# Changing a nanobody against a VapC family toxin

The target is a type II toxin-antitoxin system VapC family toxin from Cyanophyceae.

Target sequence: MSHKKAYIDSGVLITAFQGIQSASIKAYQILNDENRQFASSRFVQLEVLPKATFNKQQEEIEFYETFFLAVNYWATDLEKIIQNAHEIAGTYGLAAMDALHVAAALQIRPLA

Starting nanobody (the binder), numbered sequentially: EVQLVESGGGLVQAGGSLRLSCVASGIDASINNKAWYRQPPGNERDWVATILRHGYTFADSVKGRFTVSRDNAKNTLYLQMNSLEPEDTATYYCWDYLEKIWGQGTLVTVSS

The two are predicted to dock like this:
Amino acid sequence: MSHKKAYIDSGVLITAFQGIQSASIKAYQILNDENRQFASSRFVQLEVLPKATFNKQQEEIEFYETFFLAVNYWATDLEKIIQNAHEIAGTYGLAAMDALHVAAALQIRPLA
Amino acid sequence: EVQLVESGGGLVQAGGSLRLSCVASGIDASINNKAWYRQPPGNERDWVATILRHGYTFADSVKGRFTVSRDNAKNTLYLQMNSLEPEDTATYYCWDYLEKIWGQGTLVTVSS
């Protein structure tokens, strides 16, 4: 019926491309799910694209770019994300990138 | 134990068309999470296209001329190549991102 929104962070993408056997299979179960529409943020792009570019991993870049073109929902209010991530990290003791991903995911999924 | 077999290569005049096939076989074989690569004579393998569940991308050199399609019943991914140019001459390979395997390749020769 309706598709669920899923925020896909860098860990899922890296595991899909670089992972082996069971880890890669689990990542692809997420990425191949017909019932999900994907959300992402420029923070995910920043985590995966520059490192692949520096390491000259062209195949990895093409994989990530193809995923990003398929993203349906972008968390784009960067100032609000950063503000909320500050509060989230302070409350739960998260590292900065984890807090940014949580804040971006919350921007995509309204609280029920 | 997934295997990939490419076919459909051959000799074609510039401006012509060919359709390549990549047949995936084996337990849990899938036509998702694939790429097409090509290796021109005497050169390195170049990326042509990436095919994920939710989207596709193509190299700039083939955009607008090449398309992809699927036949789920046959576990076959197709690469439709139109408006072929001599620079498209190469052995074309199918790659599986999940299983990390190549097919054997199929040769395409485009004569001027």

All structures and binding outcomes here are computed, not measured.

## Mutant 1: T57R

The T57R variant is predicted to bind the target better. In CDR2, threonine hydrogen-bonds to target T66 and rests against T66 and L69. Arginine gives up that bond but keeps the packing, extends it to E65 and forms a salt bridge with E62. A long, positive side chain probably suits this acidic stretch of helix. T57R joins the baseline, the best design so far.

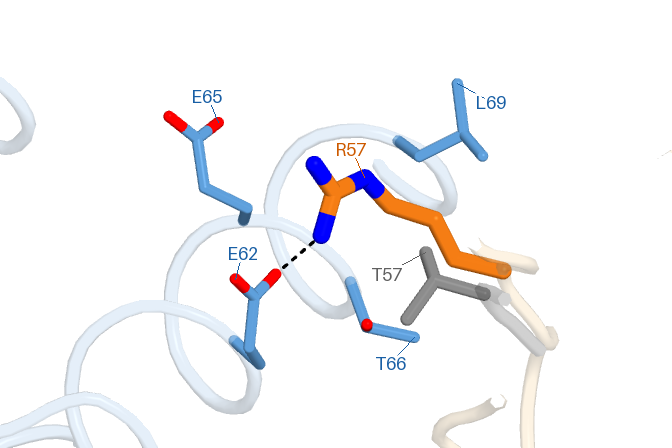
T57R, with the old side chain in gray, the new in orange, and target E62, E65, T66 and L69 in blue. Only one of the repeated predictions is pictured each time, with dashes for its possible hydrogen bonds; some don't hold up in repeat predictions, and the text doesn't count them.

## Mutant 2: N32D/T50P

On this prediction, N32D/T50P would make binding far weaker. In the baseline, binder N32 in CDR1 only grazes the target's own N32, while T50 in CDR2 lies against target T66. The mutant cannot be placed reliably on the target. Proline may distort the backbone, or aspartate may be unwelcome near an acidic surface, but the two effects cannot be separated.

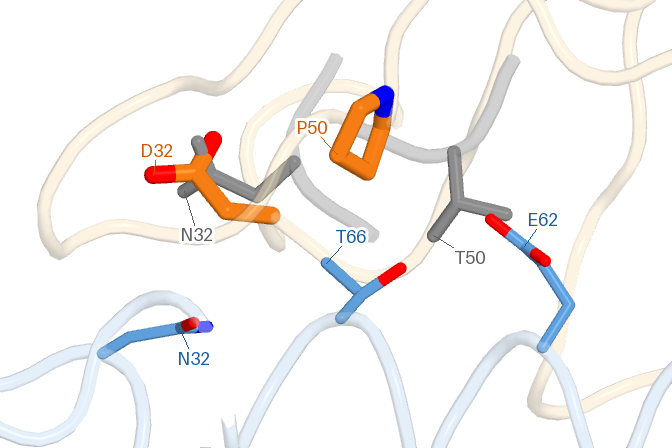
N32D/T50P, shown with target N32, E62 and T66.

## Mutant 3: H54G

In the H54G variant, the modelled interaction is weakened. This CDR2 histidine hydrogen-bonds to the backbone of target L31 and D33 and sits against E34 and F38. Glycine merely brushes target A70. Binder R53 picks up backbone bonds to target L31 and R36, apparently too little to replace the ring.

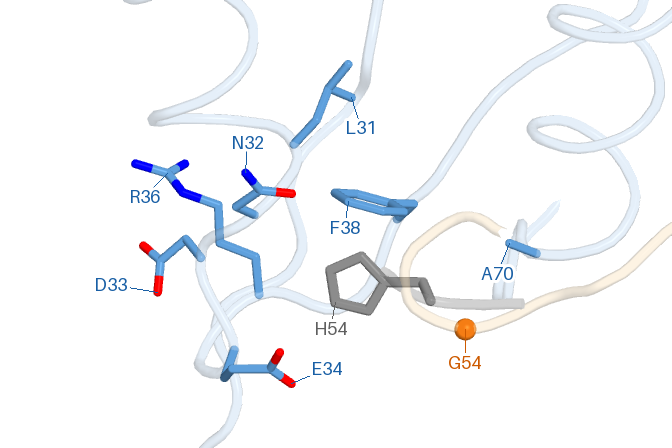
H54G, shown with target L31, D33, E34, F38 and A70.

## Mutant 4: I31Y/K100R

I31Y/K100R is a predicted improvement on the baseline. In CDR1, isoleucine has no lasting contact, whereas tyrosine reaches target I25 and Y28. In CDR3, lysine hydrogen-bonds only to the backbone of target F17. Arginine, with more donor groups, bonds to the backbone of A16, F17 and G19, bonds to S24 and leans on Q18.

Binder E99 also gains a hydrogen bond to target Q21, and binder W102 meets target E59. Either change could account for the gain, and both are carried forward.

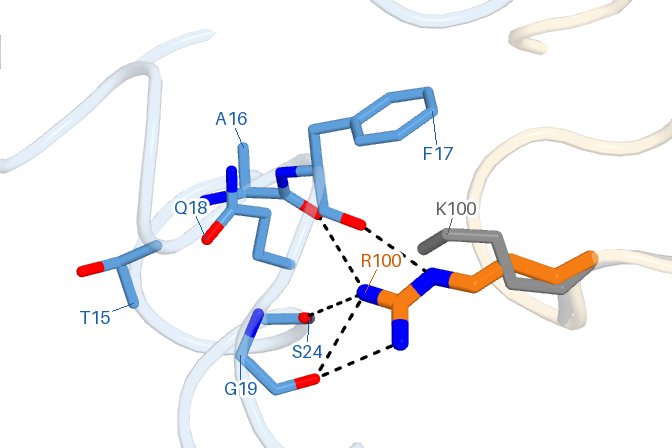
K100R, shown with target A16, F17, Q18, G19 and S24.

## Mutant 5: H54G

On the updated baseline, the H54G variant is predicted to bind worse. Histidine's bonds to the backbone of target L31 and D33 disappear, along with its packing on N32, D33 and F38, leaving a faint touch on A70. The same result in two backgrounds suggests that the side chain provides a real anchor.

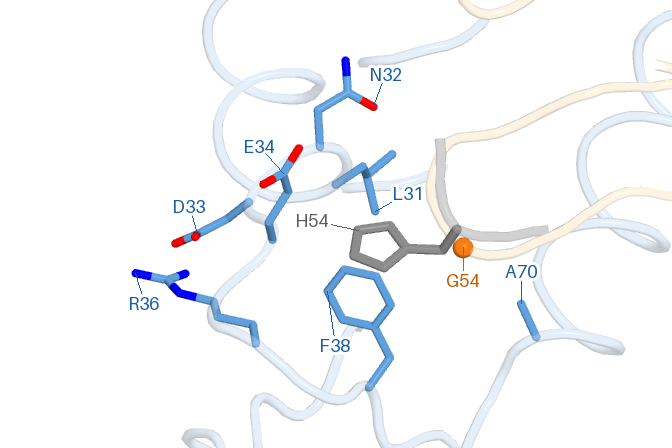
H54G, shown with target L31, N32, D33, F38 and A70.

## Mutant 6: N33M

N33M would make binding weaker, according to the prediction. The CDR1 asparagine hydrogen-bonds to target N32. Methionine instead lies against Y28, L31 and F63 and bonds to Y28 through its backbone. Meanwhile, binder Y31 shifts from target I25 to Q29, binder L98 leaves I25, and binder E99 loses Q21. The extra hydrophobic contact does not pay off, and the contacts alone do not show why.

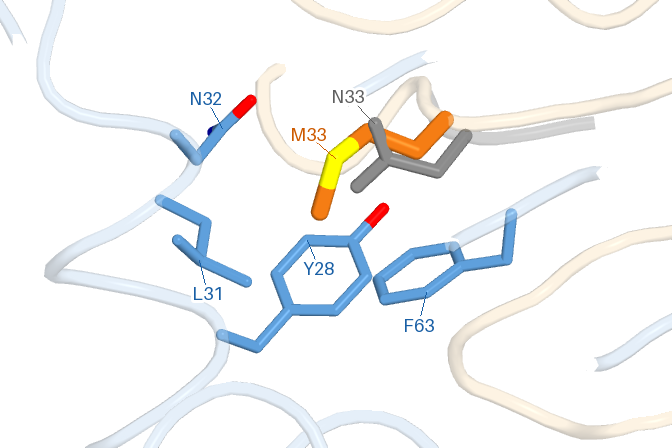
N33M, shown with target Y28, L31, N32 and F63.

## Mutant 7: L52F

With L52F, the computed interaction is weakened. Both leucine and phenylalanine at this CDR2 position sit against target F63, T66 and F67, so the contacts offer no explanation. Possibly the larger, rigid ring fits this mostly hydrophobic patch less comfortably.

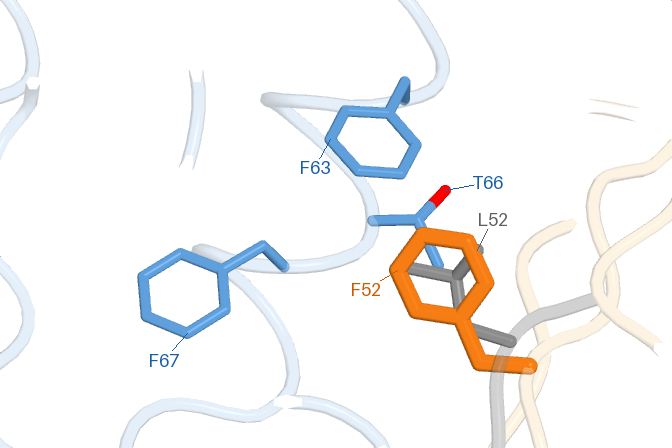
L52F, shown with target F63, T66 and F67.

## Mutant 8: N33F

N33F brings essentially no predicted change from the baseline. Phenylalanine trades the hydrogen bond to target N32 for packing on Y28, L31 and N32. The contacts with target I25 and Q21 are lost, as with methionine, while binder R53 and H54 each gain a bond to the target backbone. Asparagine's bond therefore seems replaceable, though a hydrophobic side chain offers no clear advantage. N33 stays.

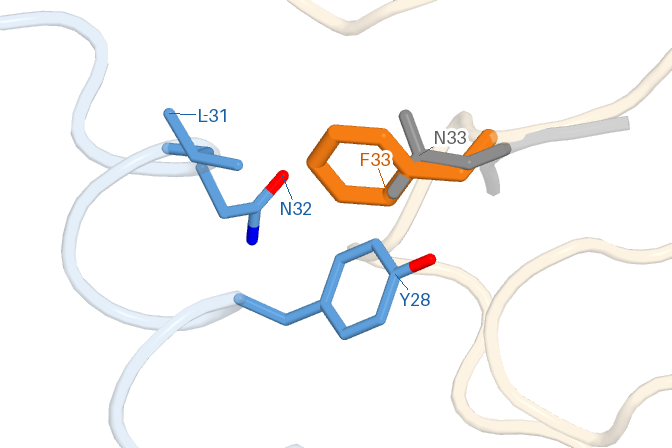
N33F, shown with target Y28, L31 and N32.

## Mutant 9: R53D/Y97L

The R53D/Y97L variant is predicted to bind far worse. In the baseline, R53 in CDR2 rests on target N32 and forms a salt bridge with E34, while Y97 in CDR3 lies against target F17 and F63. The mutant has no dependable binding geometry. Aspartate could repel E34, and leucine removes an aromatic ring, so either could be responsible.

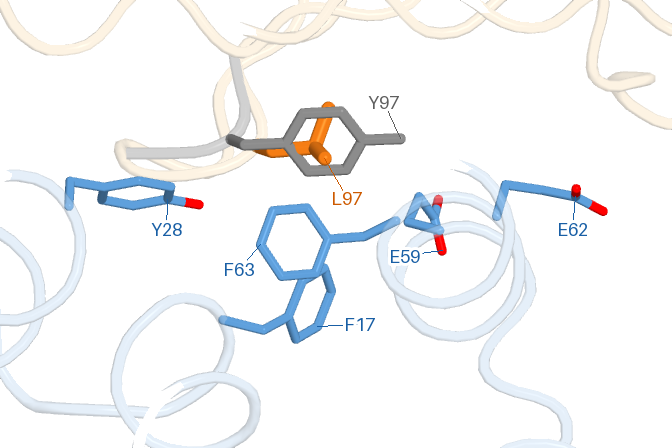
Y97L overlaid on the baseline pose, with target F17, Y28, E59, E62 and F63.

## Mutant 10: Y31G/E99R

On this prediction, Y31G/E99R would make binding much weaker. Glycine loses tyrosine's packing on target I25 and Y28. In CDR3, arginine loses glutamate's hydrogen bond to target Q21 and scarcely reaches I20. Neighbouring binder R100 also lets go of target A16 and Q18, although it gains packing on F17. The damage may come from CDR1, from an unsettled CDR3, or from both.

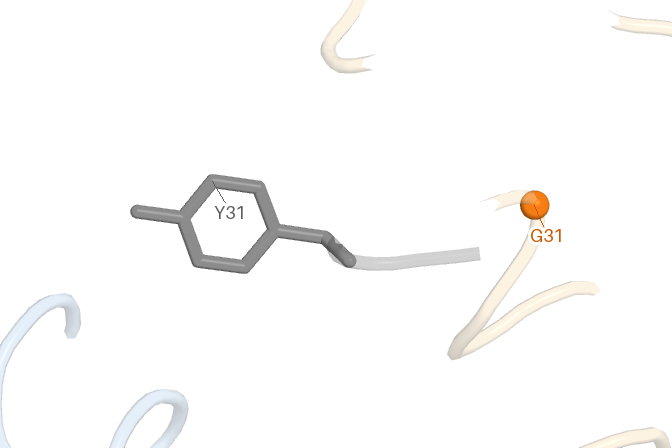
Y31G, with the previous binder overlaid on the mutant's pose.

## Mutant 11: Y31H

In the Y31H variant, the modelled interaction is roughly preserved. Histidine still lies against target Y28 but no longer reaches I25. A smaller ring seems sufficient, which suggests that the I25 contact contributes little. The baseline keeps Y31.

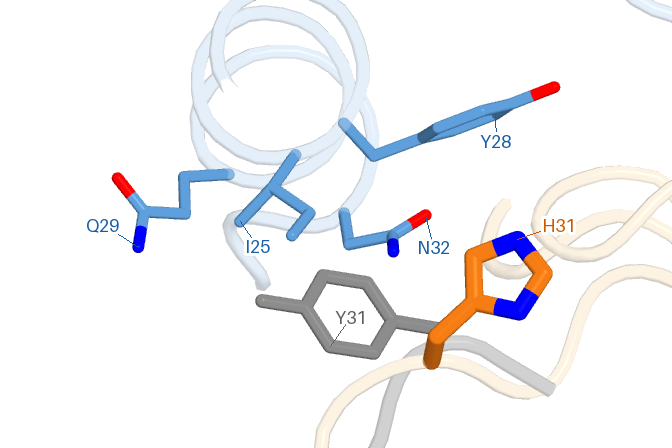
Y31H, shown with target I25, Y28, Q29 and N32.

## Mutant 12: R100N

R100N is a large predicted step back from the baseline. Arginine's network with target A16, F17, Q18, G19 and S24 vanishes, and asparagine makes no stable contact in its place. The binder shifts, also losing contacts with target I25, Q21 and E59. Asparagine can donate hydrogen bonds too, but it is probably too short to deliver them here.

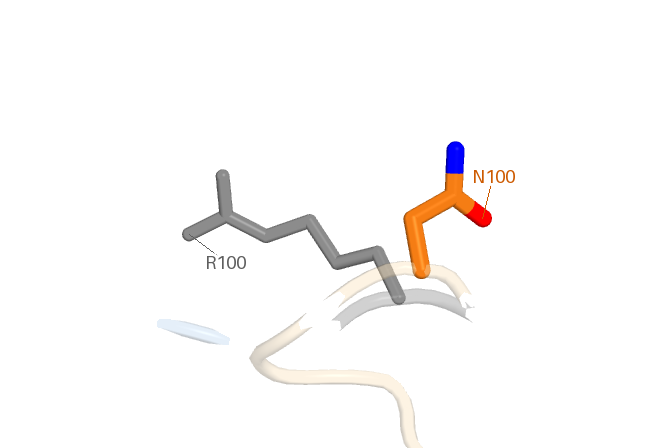
R100N, with the previous binder overlaid on the mutant's pose.

## Mutant 13: Y97I

The Y97I variant is predicted to bind far worse. Tyrosine lies against target F17 and F63, and with isoleucine the binder finds no convincing position at all. This single change suggests that hydrophobicity is not enough: the site probably needs the reach and flat face of a ring.

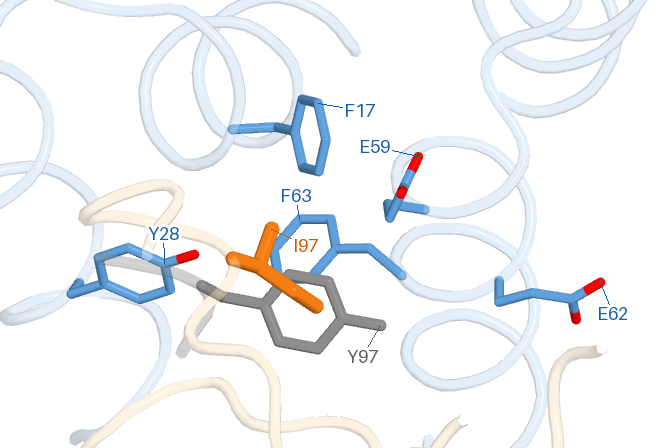
Y97I overlaid on the baseline pose, with target F17, Y28, E59, E62 and F63.

## Mutant 14: L98E

L98E would make binding stronger, according to the prediction. This CDR3 leucine sits against target I25 and Y28. Glutamate keeps the Y28 contact and adds a hydrogen bond to target N32, so a side chain that can both pack and accept a bond seems to suit the spot. The gain comes even though binder Y31 leaves target I25 and Y28, and binder W95 leaves target E59. L98E joins the baseline.

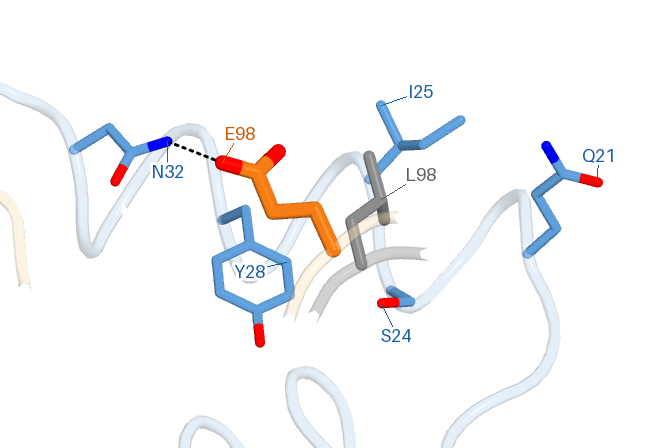
L98E, shown with target I25, Y28 and N32.

## Mutant 15: R53L/E98Y

With R53L/E98Y, the computed interaction is weakened. Leucine at 53 still touches target N32 and E34 but cannot form the salt bridge. Tyrosine at 98 packs on target I25 and Y28 without bonding to N32. Binder R45 also loses its salt bridge to target E59, and binder H54 its bond to target L31. Trading polar links for packing is a plausible cause, though neither change is isolated.

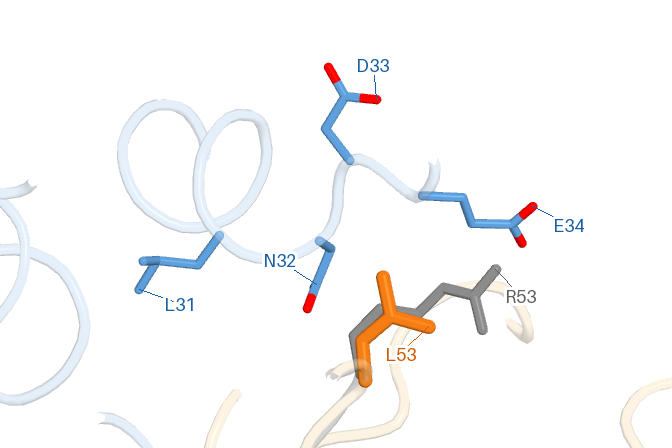
R53L, shown with target L31, N32, D33 and E34.

## Mutant 16: R57L/Y97S

R57L/Y97S falls far below the baseline in predicted binding. Leucine removes the charge that pairs with target E62, and serine removes the ring that now touches target F17, E59 and F63. No reliable complex emerges. Given mutant 13, losing Y97 might be enough, so this says little about leucine at 57.

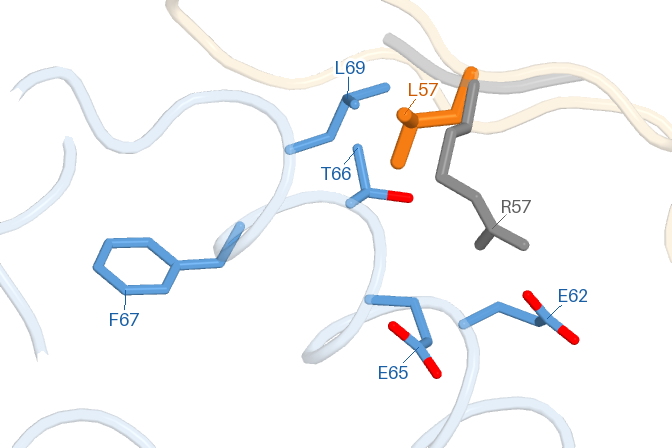
R57L overlaid on the baseline pose, with target E62, E65, T66 and L69.

## Mutant 17: Y97I

With E98 now beside it, the Y97I variant is predicted to bind far worse. Tyrosine's packing on target F17, E59 and F63 gives way to a complex with no trustworthy arrangement. The neighbouring bond to target N32 apparently cannot make up for the missing ring.

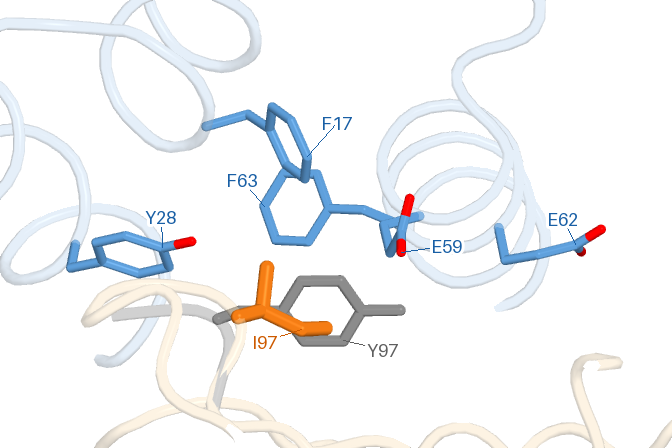
Y97I overlaid on the baseline pose, with target F17, E59 and F63.

## Mutant 18: H54R/Y97R

On this prediction, H54R/Y97R would make binding far weaker. Arginines replace both the histidine that bonds to target L31 and D33 and the tyrosine that lies on target F17 and F63. The binder's placement becomes uncertain. Positive charge evidently does not help everywhere on this acidic surface, although the loss of Y97 could mask any effect at 54.

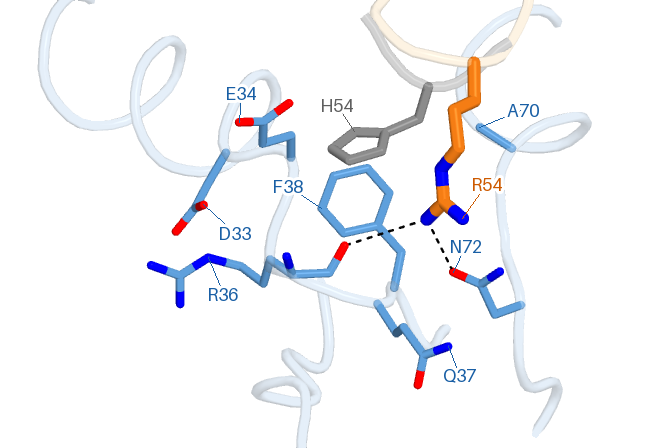
H54R, shown with target D33, E34, R36 and F38.

## Mutant 19: Y97L

In the Y97L variant, the modelled interaction is greatly weakened. Leucine keeps the contact with target F63 and makes a backbone hydrogen bond to Y28, but loses F17 and E59. Binder R100 also leaves target Q18. Leucine seems unable to span the two phenylalanines, and it could by itself account for mutant 9.

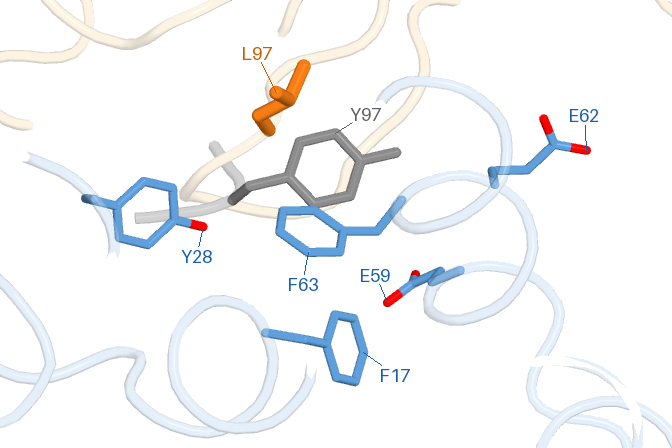
Y97L, shown with target F17, Y28, E59 and F63.

## What this target wants from a binder

The best design carries I31Y/T57R/L98E/K100R. It is predicted to bind far better than the starting nanobody, with a confidently modelled interface.

Final sequence: EVQLVESGGGLVQAGGSLRLSCVASGIDASYNNKAWYRQPPGNERDWVATILRHGYRFADSVKGRFTVSRDNAKNTLYLQMNSLEPEDTATYYCWDYEERIWGQGTLVTVSS

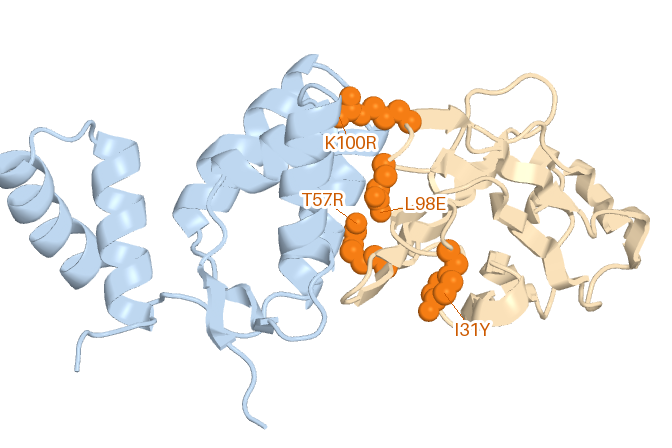
The final complex, with the target in pale blue, the binder in pale orange and the changed side chains as orange spheres.

The predictions favor a hydrophobic centre, with binder Y97 spanning target F17 and F63 and binder L52 against target F63, T66 and F67. Every mutant lacking Y97 fares far worse, though no other aromatic residue is tested there.

Around that centre, they favor polar side chains that reach specific partners. Binder R100 donates hydrogen bonds to the target backbone at A16, F17 and G19, and binder R57 pairs with target E62. Binder H54 holds the backbone of target L31 and D33, while binder E98 bonds to target N32. Binder R53 pairs with target E34, though it is never changed alone. The framework residues Y37, R45, W47 and W102, all untested, cover target Q58, E59 and E62.

CDR1 appears to allow some latitude: histidine at 31 and phenylalanine at 33 are each about neutral, and Y31 has no steady contact in the final design. The predictions argue against aliphatic residues at 97, asparagine at 100, glycine at 54, phenylalanine at 52 and methionine at 33. Added hydrophobic contact alone is no guarantee of better predicted binding.